Student: The target is cytochrome C biogenesis protein from Betaproteobacteria: MLIVYTTVGDEAAAKRLAETVIRAQLAACAQISRIESLYLWAGDMQQTPEWRIAFKTTEACYDAITTVLKADHPYELPQIIAVPVCAAHPEYALWVDSKSIAPTKQGAAHRA

The starting nanobody, numbered sequentially along its chain, is: EVQLVESGGGLVQAGGSLRLSCVASGITLSKTVPAWYRQPPGNERDWVATIIADMTNYADSVKGRFTVSRDNAKNTLYLQMNSLEPEDTATYYCWDSKSFIWGQGTLVTVSS

In silico complex, binder last:
Amino acid sequence: MLIVYTTVGDEAAAKRLAETVIRAQLAACAQISRIESLYLWAGDMQQTPEWRIAFKTTEACYDAITTVLKADHPYELPQIIAVPVCAAHPEYALWVDSKSIAPTKQGAAHRA
Amino acid sequence: EVQLVESGGGLVQAGGSLRLSCVASGITLSKTVPAWYRQPPGNERDWVATIIADMTNYADSVKGRFTVSRDNAKNTLYLQMNSLEPEDTATYYCWDSKSFIWGQGTLVTVSS
Repeated sequence: MLIVYTTVGDEAAAKRLAETVIRAQLAACAQISRIESLYLWAGDMQQTPEWRIAFKTTEACYDAITTVLKADHPYELPQIIAVPVCAAHPEYALWVDSKSIAPTKQGAAHRA
Repeated sequence: EVQLVESGGGLVQAGGSLRLSCVASGITLSKTVPAWYRQPPGNERDWVATIIADMTNYADSVKGRFTVSRDNAKNTLYLQMNSLEPEDTATYYCWDSKSFIWGQGTLVTVSS
């Protein structure tokens, strides 16, 4: 089980990215929270409000989620990171697995 | 204005085949995450298939029988449906991750 994080500067964009990933069957849920981000840019401390999305998903879906996020993300260099879940309630982990359907490359499908 | 127009539905006998089309205008499908959904009579809209770049994903109920594809030059999403069963009877919709709109749908009726 993985948690995949990304961050956007606008709540509406966070909701659209979350819906895209969920409707693509790549994660069981997406949790959106408002955060403050501090970082240096051109020598100056920046402090900006952002929205963080936490996707509850599986290792098999990571590449597909990254592909979706890169295609629809408003930032040129989006934060996309994954954190392994070392322990999870078994029924919750099964639910996440059942809702996270790993895609395959075209031409890898079974032939008749 | 963004539009998605489904076509290719009709009446078909069990075991038969149909190919659905969804022509998009106002968006470029190659830069989005398009999907097919279906709504059986009296039921909720169910996910069928998604394209994510060069990857595809299918609901278990259609896996091995349905193939989703995209023609970027025609800005068109396709669903090839083989070995159709009466349970495949539904209105089929295409959906797009950029515009978040649905097409008007195309009805598929599979007779026994």

Tutor: All structures and binding outcomes here are computational estimates, and none has been measured.

Student: What does Met55Trp do in the binder's CDR2?

Tutor: The modelled interface deteriorates. Methionine lies against target Ala64, Thr67 and Pro103 through Lys105. Tryptophan keeps these neighbours and adds Asp63, so the contacts don't explain the decline. The starting design remains our template, the best so far.

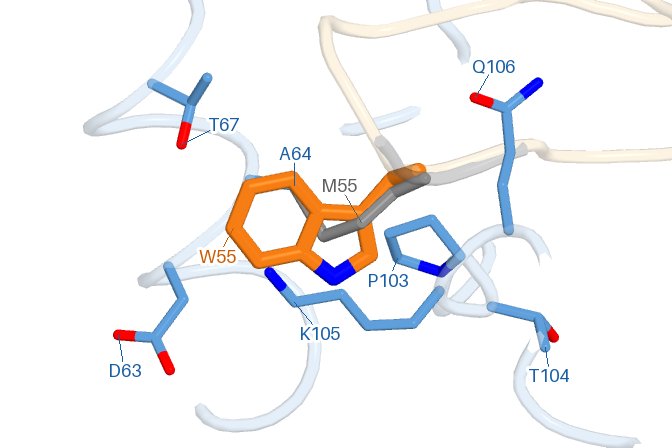
Met55Trp near target Asp63, Ala64 and Lys105, with the old side chain gray, the new orange and target residues blue. Only one of the repeated predictions is pictured each time, with dashes for its possible hydrogen bonds; the description keeps to bonds found in a majority of the models.

Student: And Ile52Thr, in the same loop?

Tutor: It is predicted to diminish binding sharply. Isoleucine nestles against target Leu26, Thr67 and Val68, while threonine yields no reliable placement. In this version of the loop, a smaller, more polar residue may cover that greasy patch poorly.

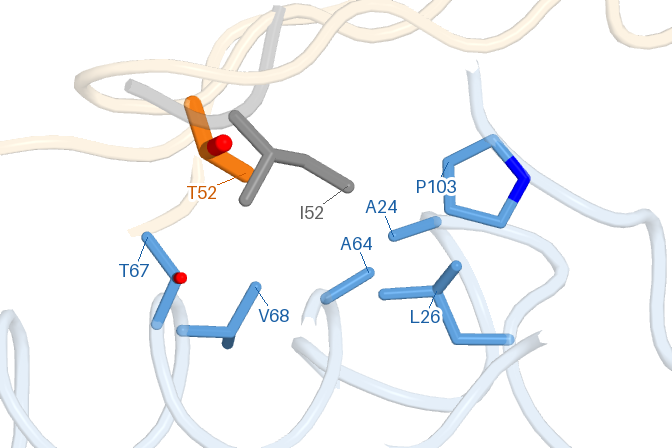
Ile52Thr beside target Leu26, Thr67 and Val68.

Student: Suppose Ile52Thr and Met55Trp come with Thr32Ile in CDR1?

Tutor: The modelled interface deteriorates badly, leaving the binder's position uncertain. Thr32 has no stable target contact to lose, and Ile52Thr alone already causes a similar decline, so the template stands.

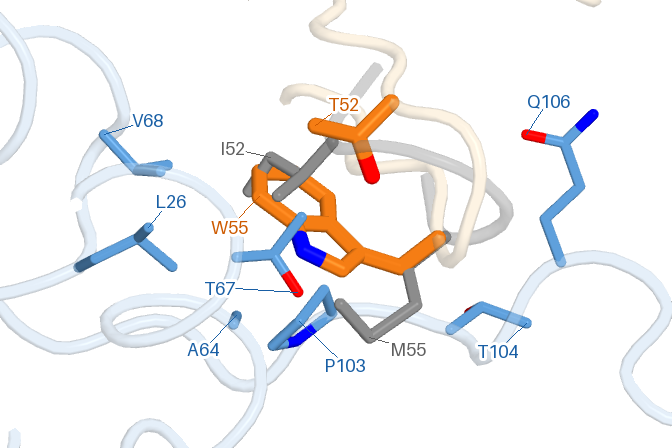
Ile52Thr and Met55Trp with target Leu26, Thr67 and Pro103.

Student: What about Ile52Thr, Ala53Gly and Met55Trp together?

Tutor: The modelled interface improves, and this becomes the template. Thr52 retains only target Thr67, Trp55 trades Thr67 for Asp63, and Gly53 just grazes Thr67, as alanine did. Binder Asn57 gains a hydrogen bond to the backbone of target Ala24. Glycine's flexibility may let the loop accommodate two swaps that each hurt alone, but it is never tried separately, so the credit goes to the combination.

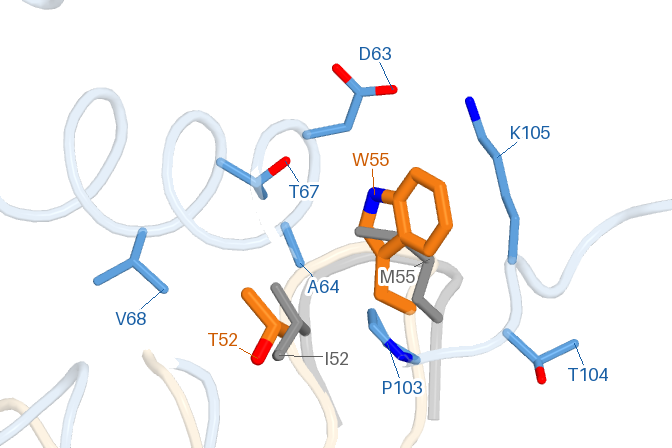
Ile52Thr and Met55Trp among target Asp63, Thr67 and Pro103.

Student: How does Thr50Val fare in CDR2?

Tutor: Predicted binding falls steeply, so threonine stays. Valine still touches target Ala24, but binder Tyr37 and Asn57 lose their hydrogen bonds to the backbones of Arg23 and Ala24, and Thr52 leaves Thr67. Valine is about threonine's size, which suggests the hydroxyl matters.

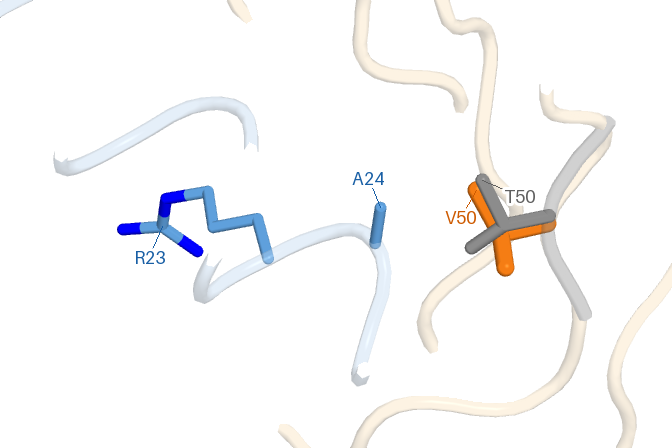
Thr50Val next to target Arg23 and Ala24.

Student: What happens with Trp55Glu?

Tutor: The modelled interface deteriorates greatly, with no dependable docking. Tryptophan spreads across target Asp63, Ala64 and Pro103 through Lys105. Glutamate offers less nonpolar surface and may be repelled by Asp63.

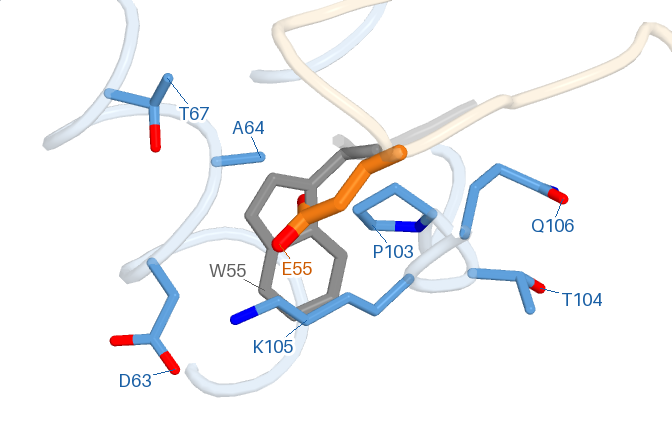
Trp55Glu, laid onto the earlier design's pose, near target Asp63, Ala64 and Lys105.

Student: And Thr28Lys in CDR1?

Tutor: Predicted binding is essentially unchanged. Neither residue holds a lasting contact, so the added charge seems to find no partner. The template keeps threonine.

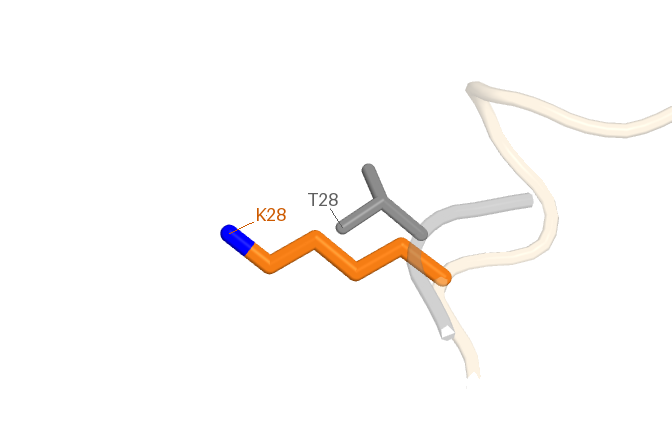
Thr28Lys, with no target residue close enough to draw.

Student: What does Thr52Phe bring?

Tutor: A large deterioration in the modelled interface. Threonine touches target Thr67, whereas phenylalanine also reaches Leu26, Ala64, Val68 and Pro103, and binder Trp102 meets Arg23. Yet Asn57 loses its bond to the Ala24 backbone. Perhaps the bulky ring shifts the loop, so extra contact need not mean a better fit.

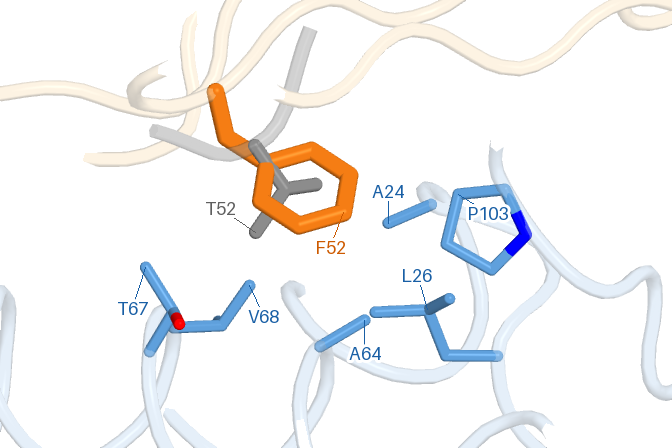
Thr52Phe amid target Leu26, Ala64, Thr67, Val68 and Pro103.

Student: How about Lys31Pro in CDR1?

Tutor: That is predicted to boost binding, and it joins the template. Lysine only brushes target Asp72, and proline brushes Ala71 and Asp72. Such faint contacts explain little, though proline's ring may steady the loop.

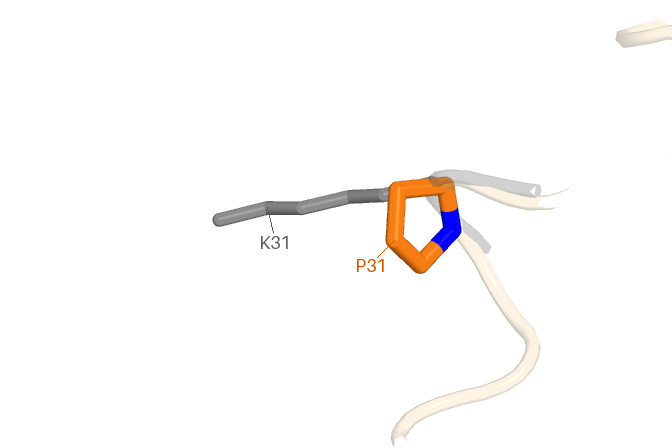
Lys31Pro, with no target residue drawn.

Student: And nearby, Leu29Phe?

Tutor: The modelled interface holds about level, and leucine stays. Neither side chain consistently meets the target, so the larger ring apparently has nothing there to grip.

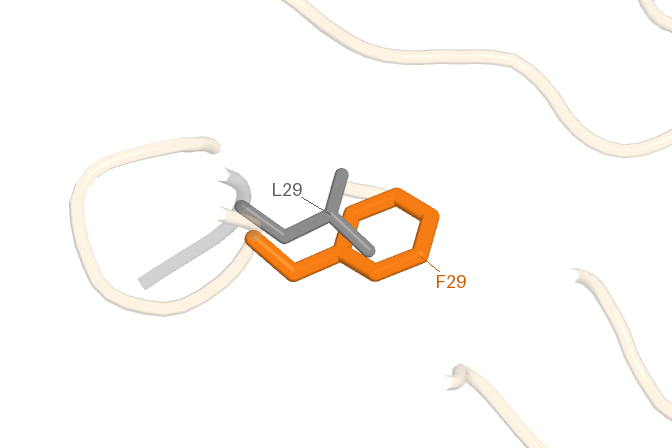
Leu29Phe, with no target residue near enough to show.

Student: What does Trp55Glu do now that Pro31 is present?

Tutor: Again it is predicted to diminish binding severely. Tryptophan's contacts around target Ala64 and Pro103 give way to an uncertain placement, so the CDR1 change doesn't make glutamate tolerable.

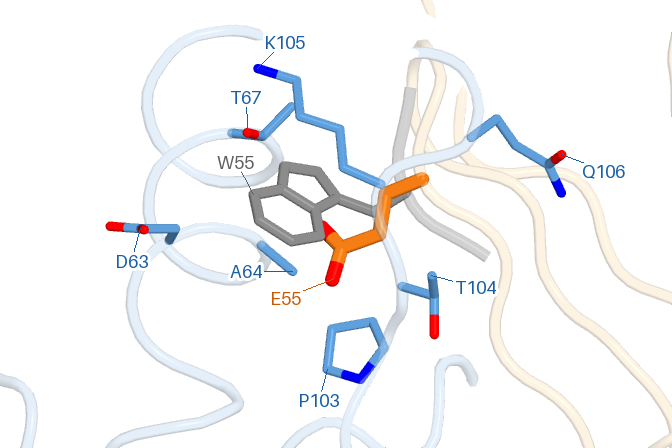
Trp55Glu, overlaid on the earlier design's pose, beside target Asp63, Ala64 and Pro103.

Student: What about Thr50Phe?

Tutor: The modelled interface deteriorates drastically, and no credible arrangement emerges. Threonine sits against target Ala24, where a ring probably lacks room. Like valine, phenylalanine also has no hydroxyl.

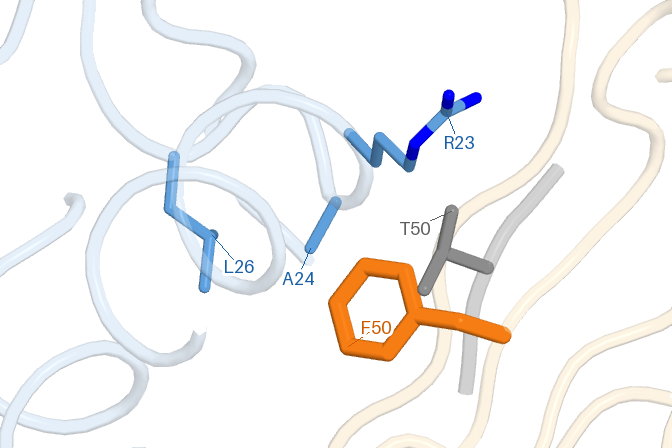
Thr50Phe by target Arg23, Ala24 and Leu26.

Student: Suppose one step combines Thr50Leu, Tyr58Phe and, in CDR3, Phe100Trp?

Tutor: Together they are predicted to weaken binding greatly, with no reliable docking. In the template, Thr50 meets target Ala24, Tyr58 skims Ile101, and Phe100 rests on Arg16 and Glu19. Earlier results make position 50 a suspect, but this step cannot separate the three.

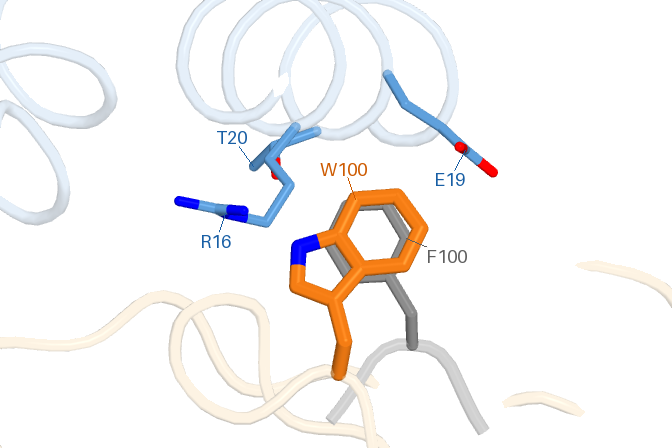
Phe100Trp with target Arg16, Glu19 and Thr20.

Student: And Thr52Asn?

Tutor: Expected binding drops a long way, and the binder finds no convincing position. In this template threonine touches target Thr67 and Val68. Asparagine's amide is more polar and lacks threonine's methyl group, which plausibly suits that surface poorly.

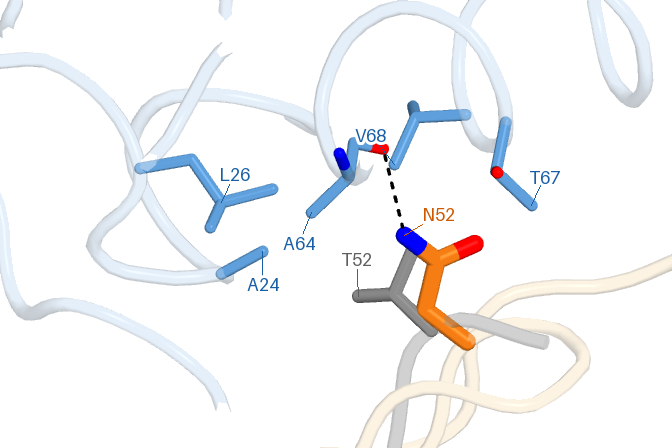
Thr52Asn near target Leu26, Thr67 and Val68.

Student: What follows from Phe100Val?

Tutor: The modelled interface deteriorates. The ring lies along target Arg16 and Glu19, whose long side chains offer nonpolar stretches, while valine makes no lasting contact, probably because it is too short. Elsewhere, binder Thr56 loses a hydrogen bond to target Gln106. Phenylalanine stays.

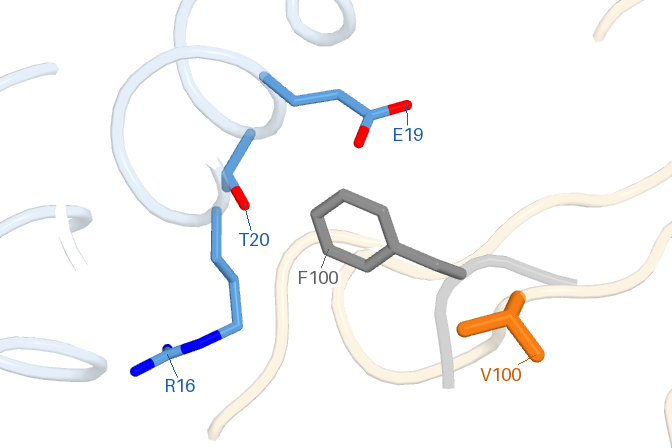
Phe100Val facing target Arg16, Glu19 and Thr20.

Student: How do Thr52Asn, Thr56Ser and Asn57Lys fare together?

Tutor: They are predicted to diminish binding heavily, leaving the docking unresolved. In the template, Thr56 hydrogen bonds to target Gln106 and pairs backbones with Thr104, while Asn57 bonds to the backbones of Ala24 and Ile101. Lysine might not reproduce that bridge, but Thr52Asn is very damaging alone, so the other swaps can't be judged.

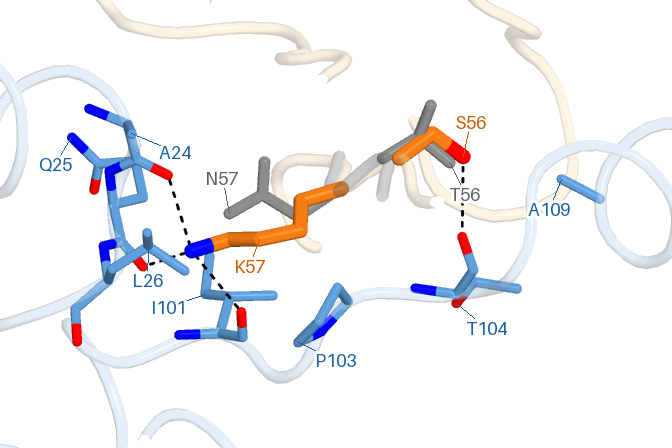
Thr56Ser and Asn57Lys near target Ala24, Ile101 and Thr104.

Student: And Pro34Gly in CDR1?

Tutor: The modelled interface improves, making this the template. Neither residue has a steady target contact, so the effect looks indirect, perhaps through a freer backbone. Binder Thr32 now meets target Ala71, Trp95 reaches Thr20, and Asn57 adds a hydrogen bond to the Gln25 backbone, although Thr52 loses Thr67.

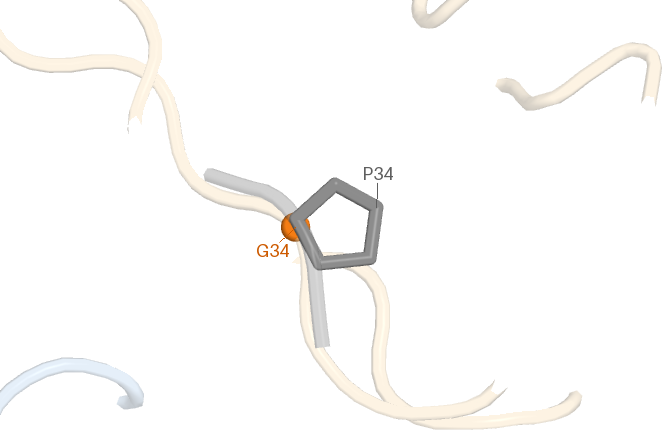
Pro34Gly, with no target residue within drawing range.

Student: Which design comes out best overall?

Tutor: That one, carrying Lys31Pro, Pro34Gly, Ile52Thr, Ala53Gly and Met55Trp. Its interface is confidently modelled, and its predicted binding is far better than the starting design's: EVQLVESGGGLVQAGGSLRLSCVASGITLSPTVGAWYRQPPGNERDWVATITGDWTNYADSVKGRFTVSRDNAKNTLYLQMNSLEPEDTATYYCWDSKSFIWGQGTLVTVSS

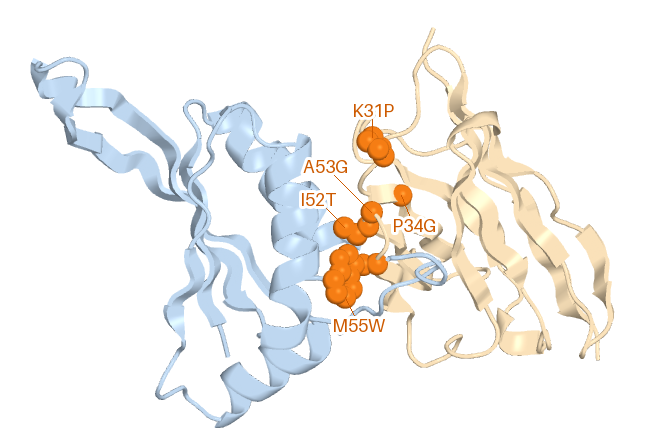
The whole final complex, with the target pale blue, the binder pale orange and side chains that differ from the start as orange spheres.

Student: So what does this target want from a binder?

Tutor: The predictions favor a CDR2 that spans the target's helices and its loop from Ile101 to Gln106. Binder Trp55 supplies a broad side chain between Ala64 and Pro103, Asp54 and Thr56 pair backbones with Gln106 and Thr104, and Asn57's amide suits the target backbone at Ala24, Gln25 and Ile101. Position 50 favors small, hydroxyl-bearing threonine against Ala24.

Aromatic residues carry much of the rest. Binder Phe100 covers target Arg16 and Glu19, Trp95 and Trp102 lie against Arg23, Tyr37 bonds to that arginine's backbone, and Trp47 meets Gln25 and Ile101. Loop shape seems to count too, since Pro31 and Gly34 help with little direct contact, and Thr52 with Trp55 helps only in designs containing Gly53.

The predictions argue against valine or phenylalanine at binder position 50, phenylalanine or asparagine at 52, glutamate at 55, and shrinking Phe100 to valine.